Substitutions in a nanobody against an Alcaligenaceae DUF1840 protein

The nanobody covered a surface of the DUF1840 domain-containing protein from Alcaligenaceae made of three neighbouring parts: strands bearing exposed leucines and a methionine, a helix beside them, and a C-terminal tail ending in proline and tryptophan. All structures and binding outcomes described here came from computation, and none was measured.

Target sequence: MLIKFVSKASGSILMLAKDALPVLIAAGKHFDNDEVPPRGVFTVAQLPTALVNLKEAMHNAVEPEEREDEDLPKQKLNIVQAVGFKQRAFPLFEMLREAEKAGVDVMWEPADSPW

Starting nanobody: QVQLQESGGGLVQPGGSLRLSCAASGFTSSDYIDNWVRQAPGEGREWVSSITSYDGSTYYADSVKGRFTIARDNVKNTLYLLMDSLKSDDTAVYYCARIDGSYGIFTPRDASWGQGTQVTVSS

This is the structural model for those sequences.
């Protein structure tokens, strides 16, 4: 299922629900069945906490566990982890940040169109 | 960067048919959304139809449902819009646009656009 993130402060972005799930969980959403509901919202009141949570998750995704295995190629491990989650999270993080600055909600809905 | 070039526009009578083509070349990711968007004289851009590369899902604006068909030929790397039962309200410049889906993210604002092809429906 393709979902569209919308905000009055930003242009929309689209993601497959399977790719959006870990990003939404990292931003503080909870889903009982590991399924993104067709519609949802980050209200203005929720935006500061969502931004802190998502920023922290993006940071943690790039930090290698150096103490556990110093023989592991850190650069290869960091690149794989950072490219996957960080690349998906960054556009939503920016949308949330612009929405907080403007005092507006961020919503998601089923994509009836990409535009 | 992907390069897009539309063709197939022209003058047609009401009730007529046209097929638009959009040839794609250059660099592109494997995941993208291809679109037809039109702009009538004095109007803003209006989304018409979309097709996804990853599962072939199709989407249509209500104003064209049942009359227009979007299709893609992966061998020719060409997007089509088959337009039937044309009306005067369909008169517009038709653009193709590709939204690149790197890492599963599709950002319409960053779409690549063709230069457009004119469709005129008049009696």
């Amino acid at each position: 299922m393709l979902i569209k993130f919308v905000s009055k402060a930003s242009g929309s972005i689209l993601m497959l629900a399977k790719d959006a799930l870990p990003v939404l969980i990292a931003a503080g959403k909870h889903f009982d069945n590991d399924e993104v509901p067709p519609r949802g919202v980050f209200t203005v009141a929720q935006l500061p906490t969502a931004l802190v949570n998502l920023k922290e998750a993006m940071h943690n995704a790039v930090e290698p566990e150096e103490r556990e295995d110093e023989d592991l190629p850190k650069q290869k491990l960091n690149i794989v982890q950072a490219v996957g989650f960080k690349q998906r999270a960054f556009p939503l993080f920016e949308m949330l940040r612009e929405a907080e600055k403007a005092g507006v909600d961020v919503m998601w809905e089923p994509a009836d169109s990409p535009w | 960067q992907v390069q897009l070039q539309e063709s197939g526009g022209g003058l047609v009578q009401p009730g007529g048919s046209l097929r638009l083509s959009c040839a794609a070349s250059g660099f592109t990711s494997s995941d993208y959304i291809d679109n037809w968007v039109r702009q009538a004289p004095g109007e803003g851009r209006e989304w018409v139809s979309s097709i996804t590369s990853y599962d072939g899902s199709t989407y249509y604006a209500d104003s064209v449902k049942g009359r227009f068909t979007i299709a893609r030929d992966n061998v020719k790397n060409t997007l089509y819009l088959l337009m039937d039962s044309l009306k005067s309200d369909d008169t517009a410049v038709y653009y193709c646009a590709r939204i690149d889906g790197s890492y599963g993210i599709f950002t319409p604002r960053d779409a690549s656009w063709g230069q457009g092809t004119q469709v005129t429906v008049s009696s």

Residues are numbered sequentially along each chain, not by an antibody scheme. At the start, the binder's CDR3 lay against the target strand around L14 and reached the target helix at Q87, R88 and P91. The target's terminal P114 and W115 sat among CDR and framework side chains. Each variant was made from the running best, initially this starting design, and its substitutions were kept only if it improved on that design.

1. F106W/P108Q changed two CDR3 residues. Binder F106 had rested on target L2 and L14, with a backbone hydrogen bond to the latter, and binder P108 had touched target L14 and W115. Predicted affinity after the pair stood far below that of the running best. No reliable pose emerged. A larger ring or a polar amide may have suited this nonpolar patch poorly, but their effects could not be separated.

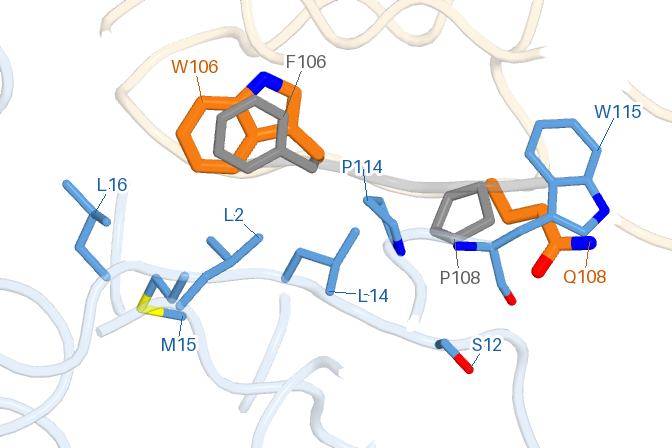
F106W/P108Q near target L2, L14 and W115, with old side chains gray, new ones orange and target residues blue. Only one of the repeated predictions is pictured each time, with dashes for its possible hydrogen bonds; the text counts only contacts that most of the models share.

2. S50I replaced a CDR2 serine that lay against target P114. With S50I, the binder was predicted to hold the target less firmly. The isoleucine met the same proline and found no new partner, so its branched bulk probably crowded a spot that serine already fitted.

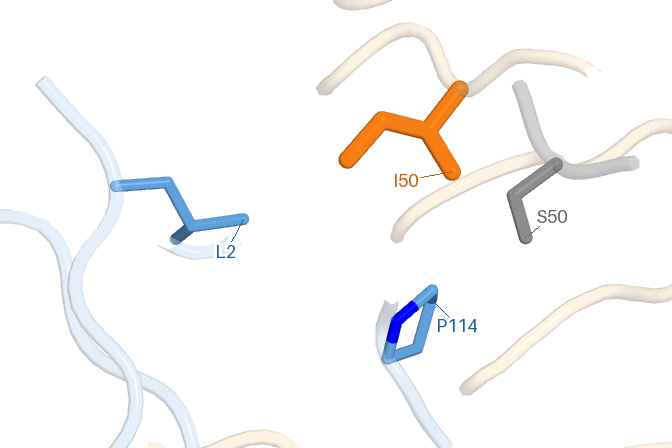
S50I beside target L2 and P114.

3. Y103R/I105L altered the part of CDR3 facing the helix. Binder Y103 had contacted target Q87 and made a backbone hydrogen bond with R88, while binder I105 had nestled among target M15, R88 and P91. In this binder, the pair greatly reduced computed binding. The arginine kept the backbone bond and hydrogen-bonded to target Q87, but the leucine lost target R88. The added polar contact apparently could not make up for lost packing.

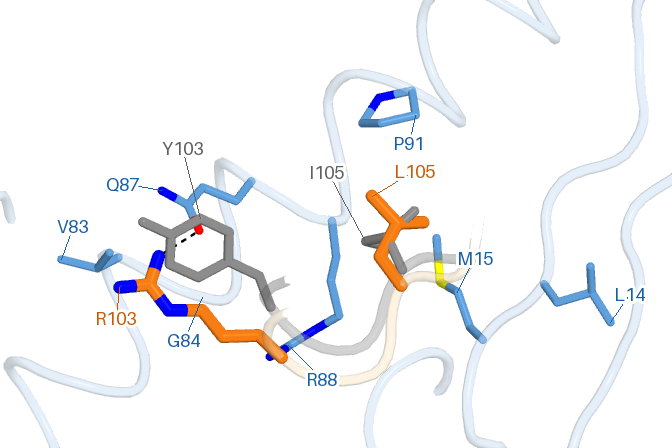
Y103R/I105L with target M15, Q87, R88 and P91.

4. N35W/F106R replaced the CDR1 asparagine that hydrogen-bonded to target W115 and the phenylalanine lying on target L2 and L14. Modelled affinity afterwards fell far below that of the running best, and the binder could not be placed with confidence. Crowding at the tail and a charge among leucines were both plausible causes.

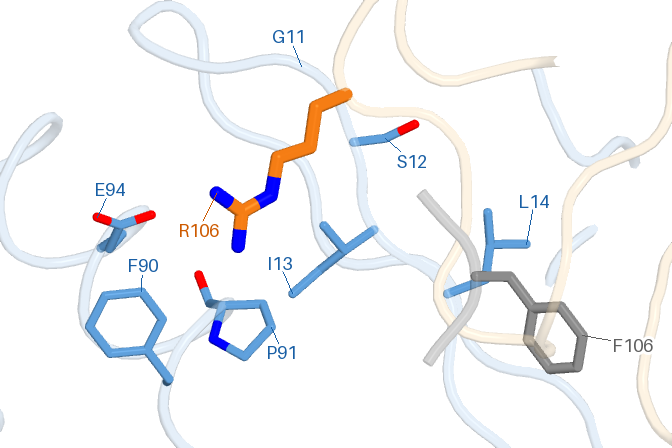
F106R laid onto the earlier design's pose, near target I13, L14, F90 and P91.

5. N35A/A97Y/I99W/Y103Q mostly concerned the tail. Binder N35 and I99 had pressed against target W115, the isoleucine also against P114, and binder A97 had grazed the tryptophan. Binder Y103 had lain on the helix. With these substitutions, the binder was expected to hold the target far less firmly. No dependable structure resulted, though two new aromatic rings may have overfilled the space for the tail.

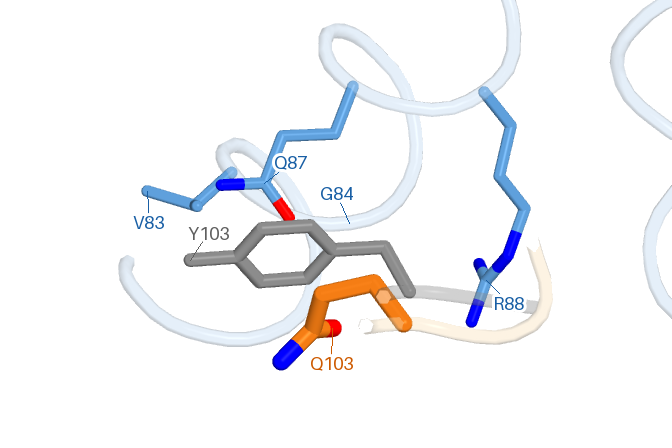
Y103Q with target V83, G84, Q87 and R88.

6. I33L/Y54N/R109H/A111V spanned all three CDRs. Binder I33, Y54 and A111 had contacted target P114, L16 and W115 respectively, and binder R109 had only brushed target G11. The set sharply reduced predicted binding. The pose was uncertain, leaving no contacts from which to assign a cause.

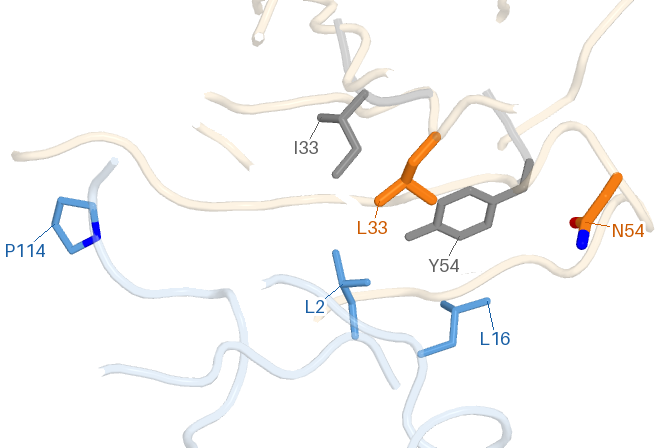
I33L/Y54N near target L2, L16 and P114.

7. A111Y enlarged the binder alanine that sat against target W115. Computed affinity after A111Y stood far below that of the running best, with no convincing pose. The likeliest reading was that a methyl group fitted beside the target's indole, whereas a phenol ring competed with it for room.

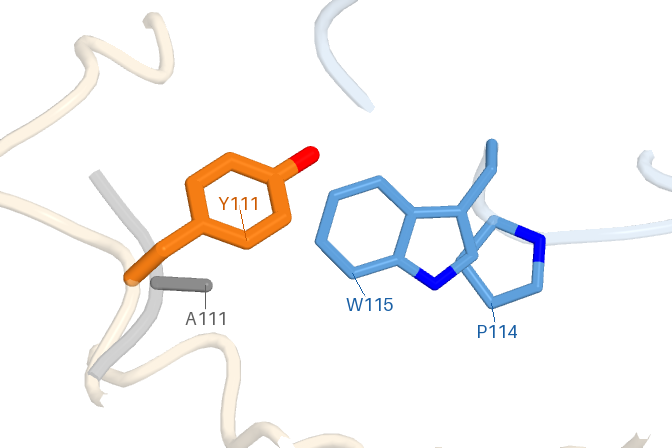
Binder A111Y laid onto the earlier design's pose, beside target P114 and W115.

8. Y59W/F106M changed a CDR2 tyrosine that skimmed target L2, A111 and D112, along with the phenylalanine on target L2 and L14. With both, the modelled binder held the target much less firmly. The pose shifted, and the tryptophan settled against target L2 and P114. The methionine kept the backbone bond to target L14 but packed against neither leucine, which suggested that the lost ring had been useful.

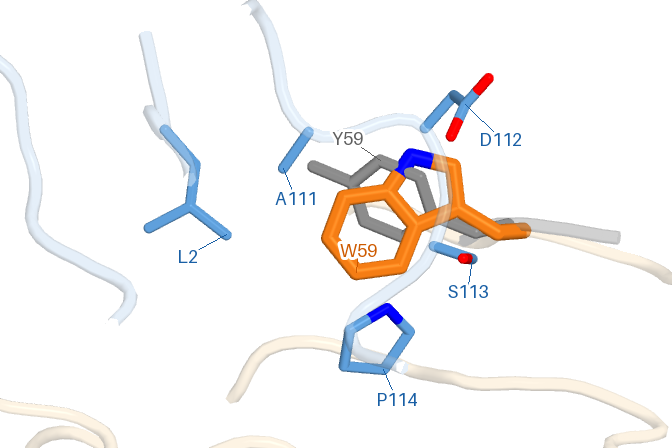
Y59W among target L2, A111, D112 and P114.

9. N35G/Y59D/Y103W/R109H replaced binder N35, which bonded to target W115, and binder Y103, which lay on target Q87, plus two residues with only glancing contacts. In this binder, the combination greatly reduced expected binding. No trustworthy complex was obtained. Stripping a side chain from beside the tail may have contributed, as may placing an aspartate near target D112.

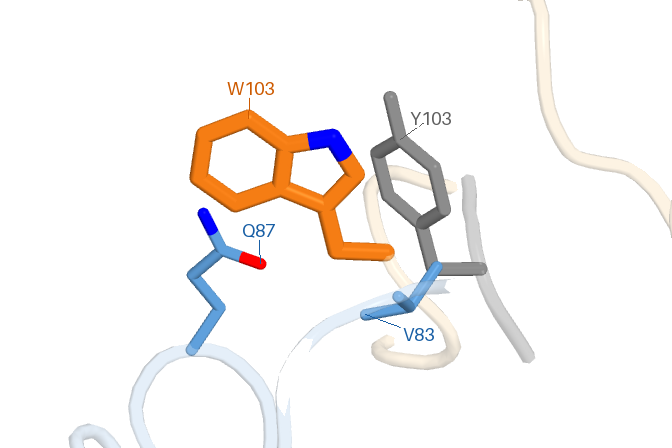
Y103W next to target V83 and Q87.

10. Y54D exchanged the CDR2 tyrosine covering target L16 for a short acidic residue. Predicted affinity after Y54D dropped far below that of the running best, and no pose was well defined. A carboxylate is costly to desolvate and offers a leucine little nonpolar surface, which could account for the loss.

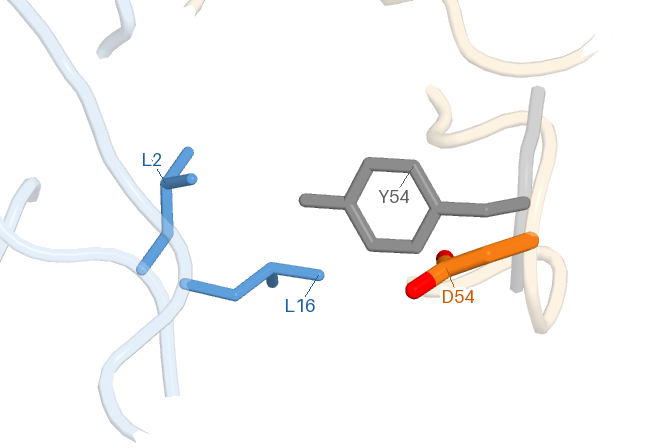
Y54D with target L2 and L16.

11. I99W/Y103Q/F106T/P108V rewrote much of CDR3. The old residues had contacted, in order, the target's tail, its helix, its L2 and L14, and its L14 and W115. With all four, the binder was predicted to grip the target far less firmly. Its placement was unresolved. Removing two contacting rings while adding bulk at the tail offered several possible causes.

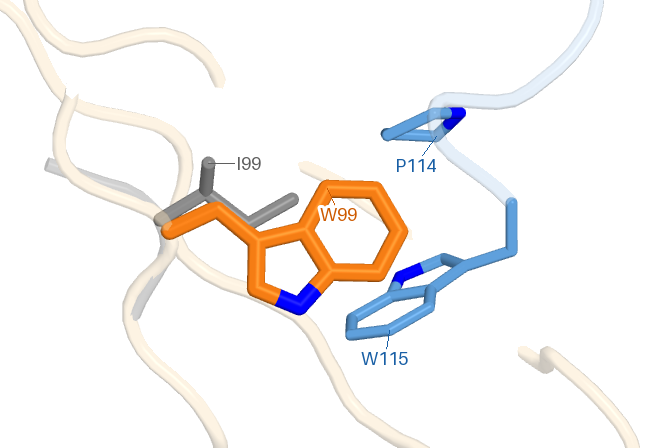
I99W laid onto the earlier design's pose, by target P114 and W115.

12. N35Y/Y54I/G104A/R109Q changed binder N35 and Y54, the partners of target W115 and L16. It also changed binder G104, which lightly touched target L14, M15, L16 and D19, and binder R109, near target G11. Together they severely reduced modelled binding and left no credible pose. A tyrosine beside the tail may have been too large, though nothing isolated that effect.

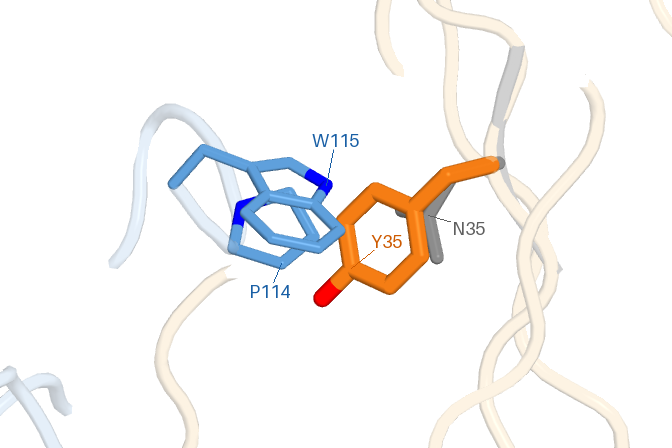
N35Y laid onto the earlier design's pose, with target P114 and W115.

13. I99L moved a single branch in the CDR3 side chain that contacted target P114 and W115. Computed affinity after I99L stood far below that of the running best. The leucine still reached the tryptophan but lost the proline. Since size and hydrophobicity hardly changed, the site appeared sensitive to side-chain shape.

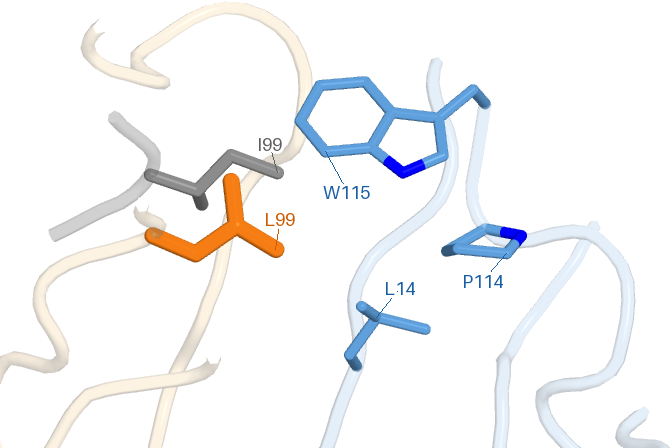
I99L near target L14, P114 and W115.

14. G104K put a long, charged side chain on the CDR3 glycine that passed close to target L14, M15, L16 and D19. With G104K, the binder was expected to hold the target far less firmly. No reliable pose formed, despite the nearby aspartate. Perhaps the lysine had no room, or the loop needed a backbone conformation that glycine adopts more easily.

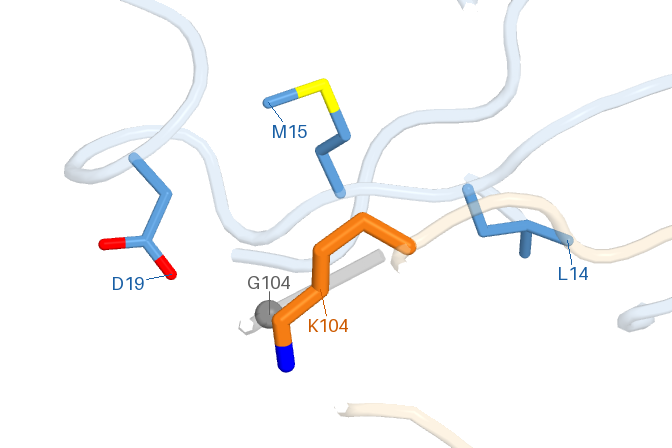
G104K laid onto the earlier design's pose, near target L14, M15 and D19.

15. S29F/Y54D/I99M/I105V combined a serine lacking any steady contact with the binder residues on target L16, on the tail, and on target M15, R88 and P91. In this binder, the set greatly reduced predicted binding. Binder F29 and D54 had no stable partners, and M99 touched target L14 and W115 but not P114. Binder V105 kept the isoleucine's partners and added target I13, while target L2 traded binder F106 for I33. Y54D, already damaging alone, was the leading suspect.

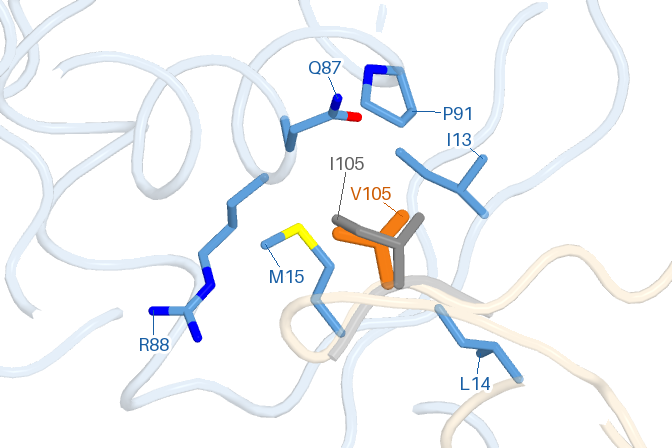
I105V with target I13, M15, R88 and P91.

16. N35S/F106Y shortened the residue hydrogen-bonded to target W115 and added a hydroxyl to the ring on target L2 and L14. Predicted affinity after the pair stood above that of the running best, and both substitutions were carried forward. The serine lay against target W115 without a clear hydrogen bond, and the tyrosine preserved both leucine contacts and the backbone bond. The smaller residue may have eased the fit of the tail, but the contacts neither explained the gain nor showed which substitution supplied it.

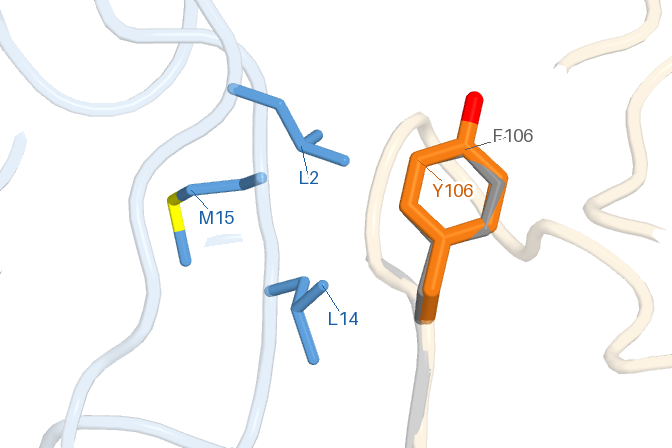
F106Y beside target L2, L14 and M15.

17. I105V, now by itself, trimmed a carbon from the side chain set among target M15, R88 and P91. With I105V, the modelled binder held the target more firmly, and this variant became the running best. The valine retained those partners and added target I13. A shorter side chain with the same beta branch probably seated better between strand and helix. In variant 15, the accompanying substitutions may have masked this benefit.

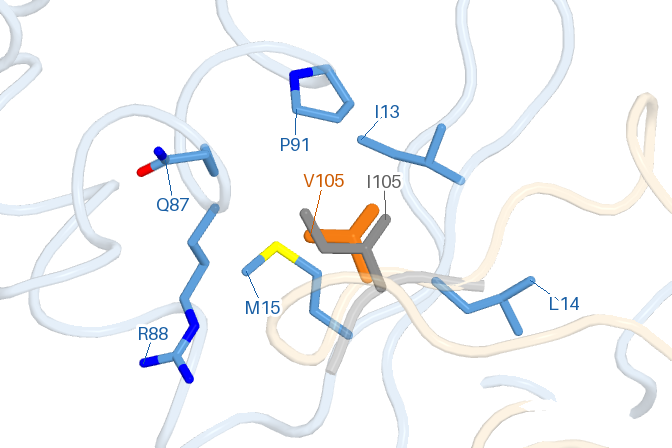
I105V among target I13, M15, R88 and P91.

18. I33L/S102Y/T107N/P108I changed one CDR1 residue and three in CDR3. Binder I33 had contacted target P114, and binder S102 had no steady partner. Binder T107 had grazed target S12 and I13, and binder P108 had rested on target L14 and W115. In this binder, the four boosted computed binding, and all were kept. The pose shifted, bringing binder L33 onto target L2, Y102 onto target Q87 and P91, and N107 onto target I13. Binder I108 kept the proline's partners, added target K4 and formed a backbone hydrogen bond with target S12. In the framework, R45 gained a backbone bond with target W115, and W47 left target S113 and P114 for target L2 and A111. A hydrogen bond from binder S35 to target W115, present in the preceding design, was lost. Replacing proline frees a backbone NH, which may have extended the pairing along the strand, but no single substitution could be credited.

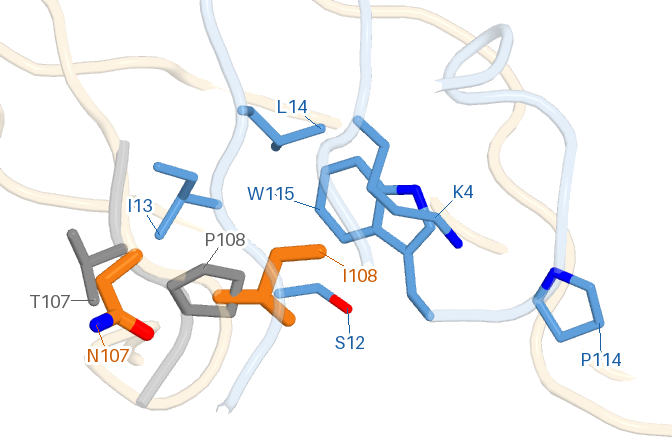
T107N/P108I with target K4, S12, I13, L14 and W115.

19. Y103S removed the binder ring that now lay across target G84, Q87 and R88. Expected affinity after Y103S stood far below that of the running best. The serine still touched target Q87 and R88, kept the backbone bond and added a hydrogen bond to the glutamine, but it no longer reached target G84. The tyrosine's broad cover of this surface seemed to be worth more than an extra polar contact.

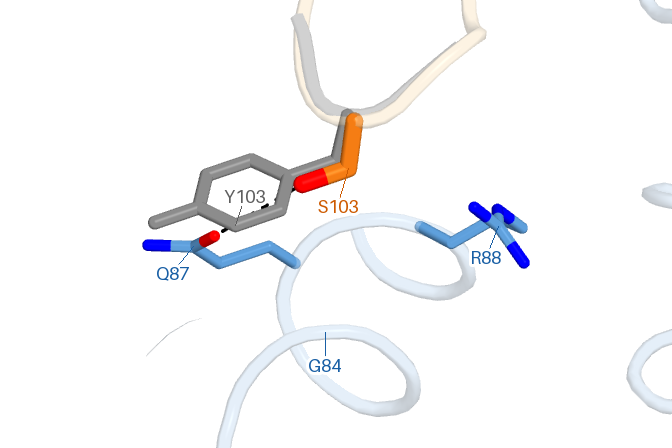
Y103S beside target G84, Q87 and R88.

The best design overall was variant 18, carrying I33L/N35S/S102Y/I105V/F106Y/T107N/P108I. Its predicted binding was far better than that of the starting nanobody, and its interface was modelled with confidence.

Final nanobody: QVQLQESGGGLVQPGGSLRLSCAASGFTSSDYLDSWVRQAPGEGREWVSSITSYDGSTYYADSVKGRFTIARDNVKNTLYLLMDSLKSDDTAVYYCARIDGYYGVYNIRDASWGQGTQVTVSS

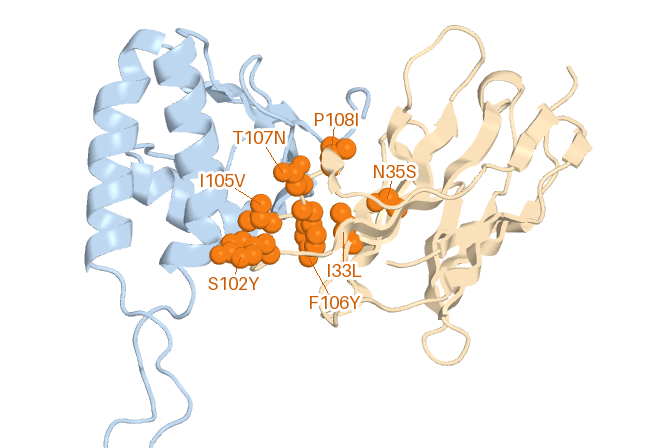
The whole final complex, with the target pale blue, the binder pale orange and the side chains that differ from the start as orange spheres.

Taken together, the predictions favored a snug, largely nonpolar pocket for target W115. In the final binder it was lined by S35, V37, W47, I99, I108 and W113, with a backbone bond from R45. Serine suited binder position 35, isoleucine did much better than leucine at 99, and alanine did much better than tyrosine at 111.

Along the target strand, they favored backbone pairing from binder positions 106 and 108 to target L14 and S12, with a phenylalanine or tyrosine ring at the first and, in the best combination, isoleucine at the second. Binder N107 lay on target I13, and a compact valine at 105 bridged strand and helix. The helix was best covered by binder tyrosines 102 and 103, of which only the latter was tested alone. Binder L33, W47, T52 and Y59 covered the nonpolar patch at target M1, L2 and L16.

The predictions argued against added bulk at binder positions 50 and 111, aspartate at 54, lysine in place of G104, and trading the ring at 103 for a small polar group. Most of these were tested only before the pose shifted, and substitutions that lost only in combination remained unjudged individually. Binder D62 ended up close to target D112, a possible repulsion that no variant examined. Overall, the modelled target favored closely fitted nonpolar packing and backbone hydrogen bonds over additional side-chain hydrogen bonds.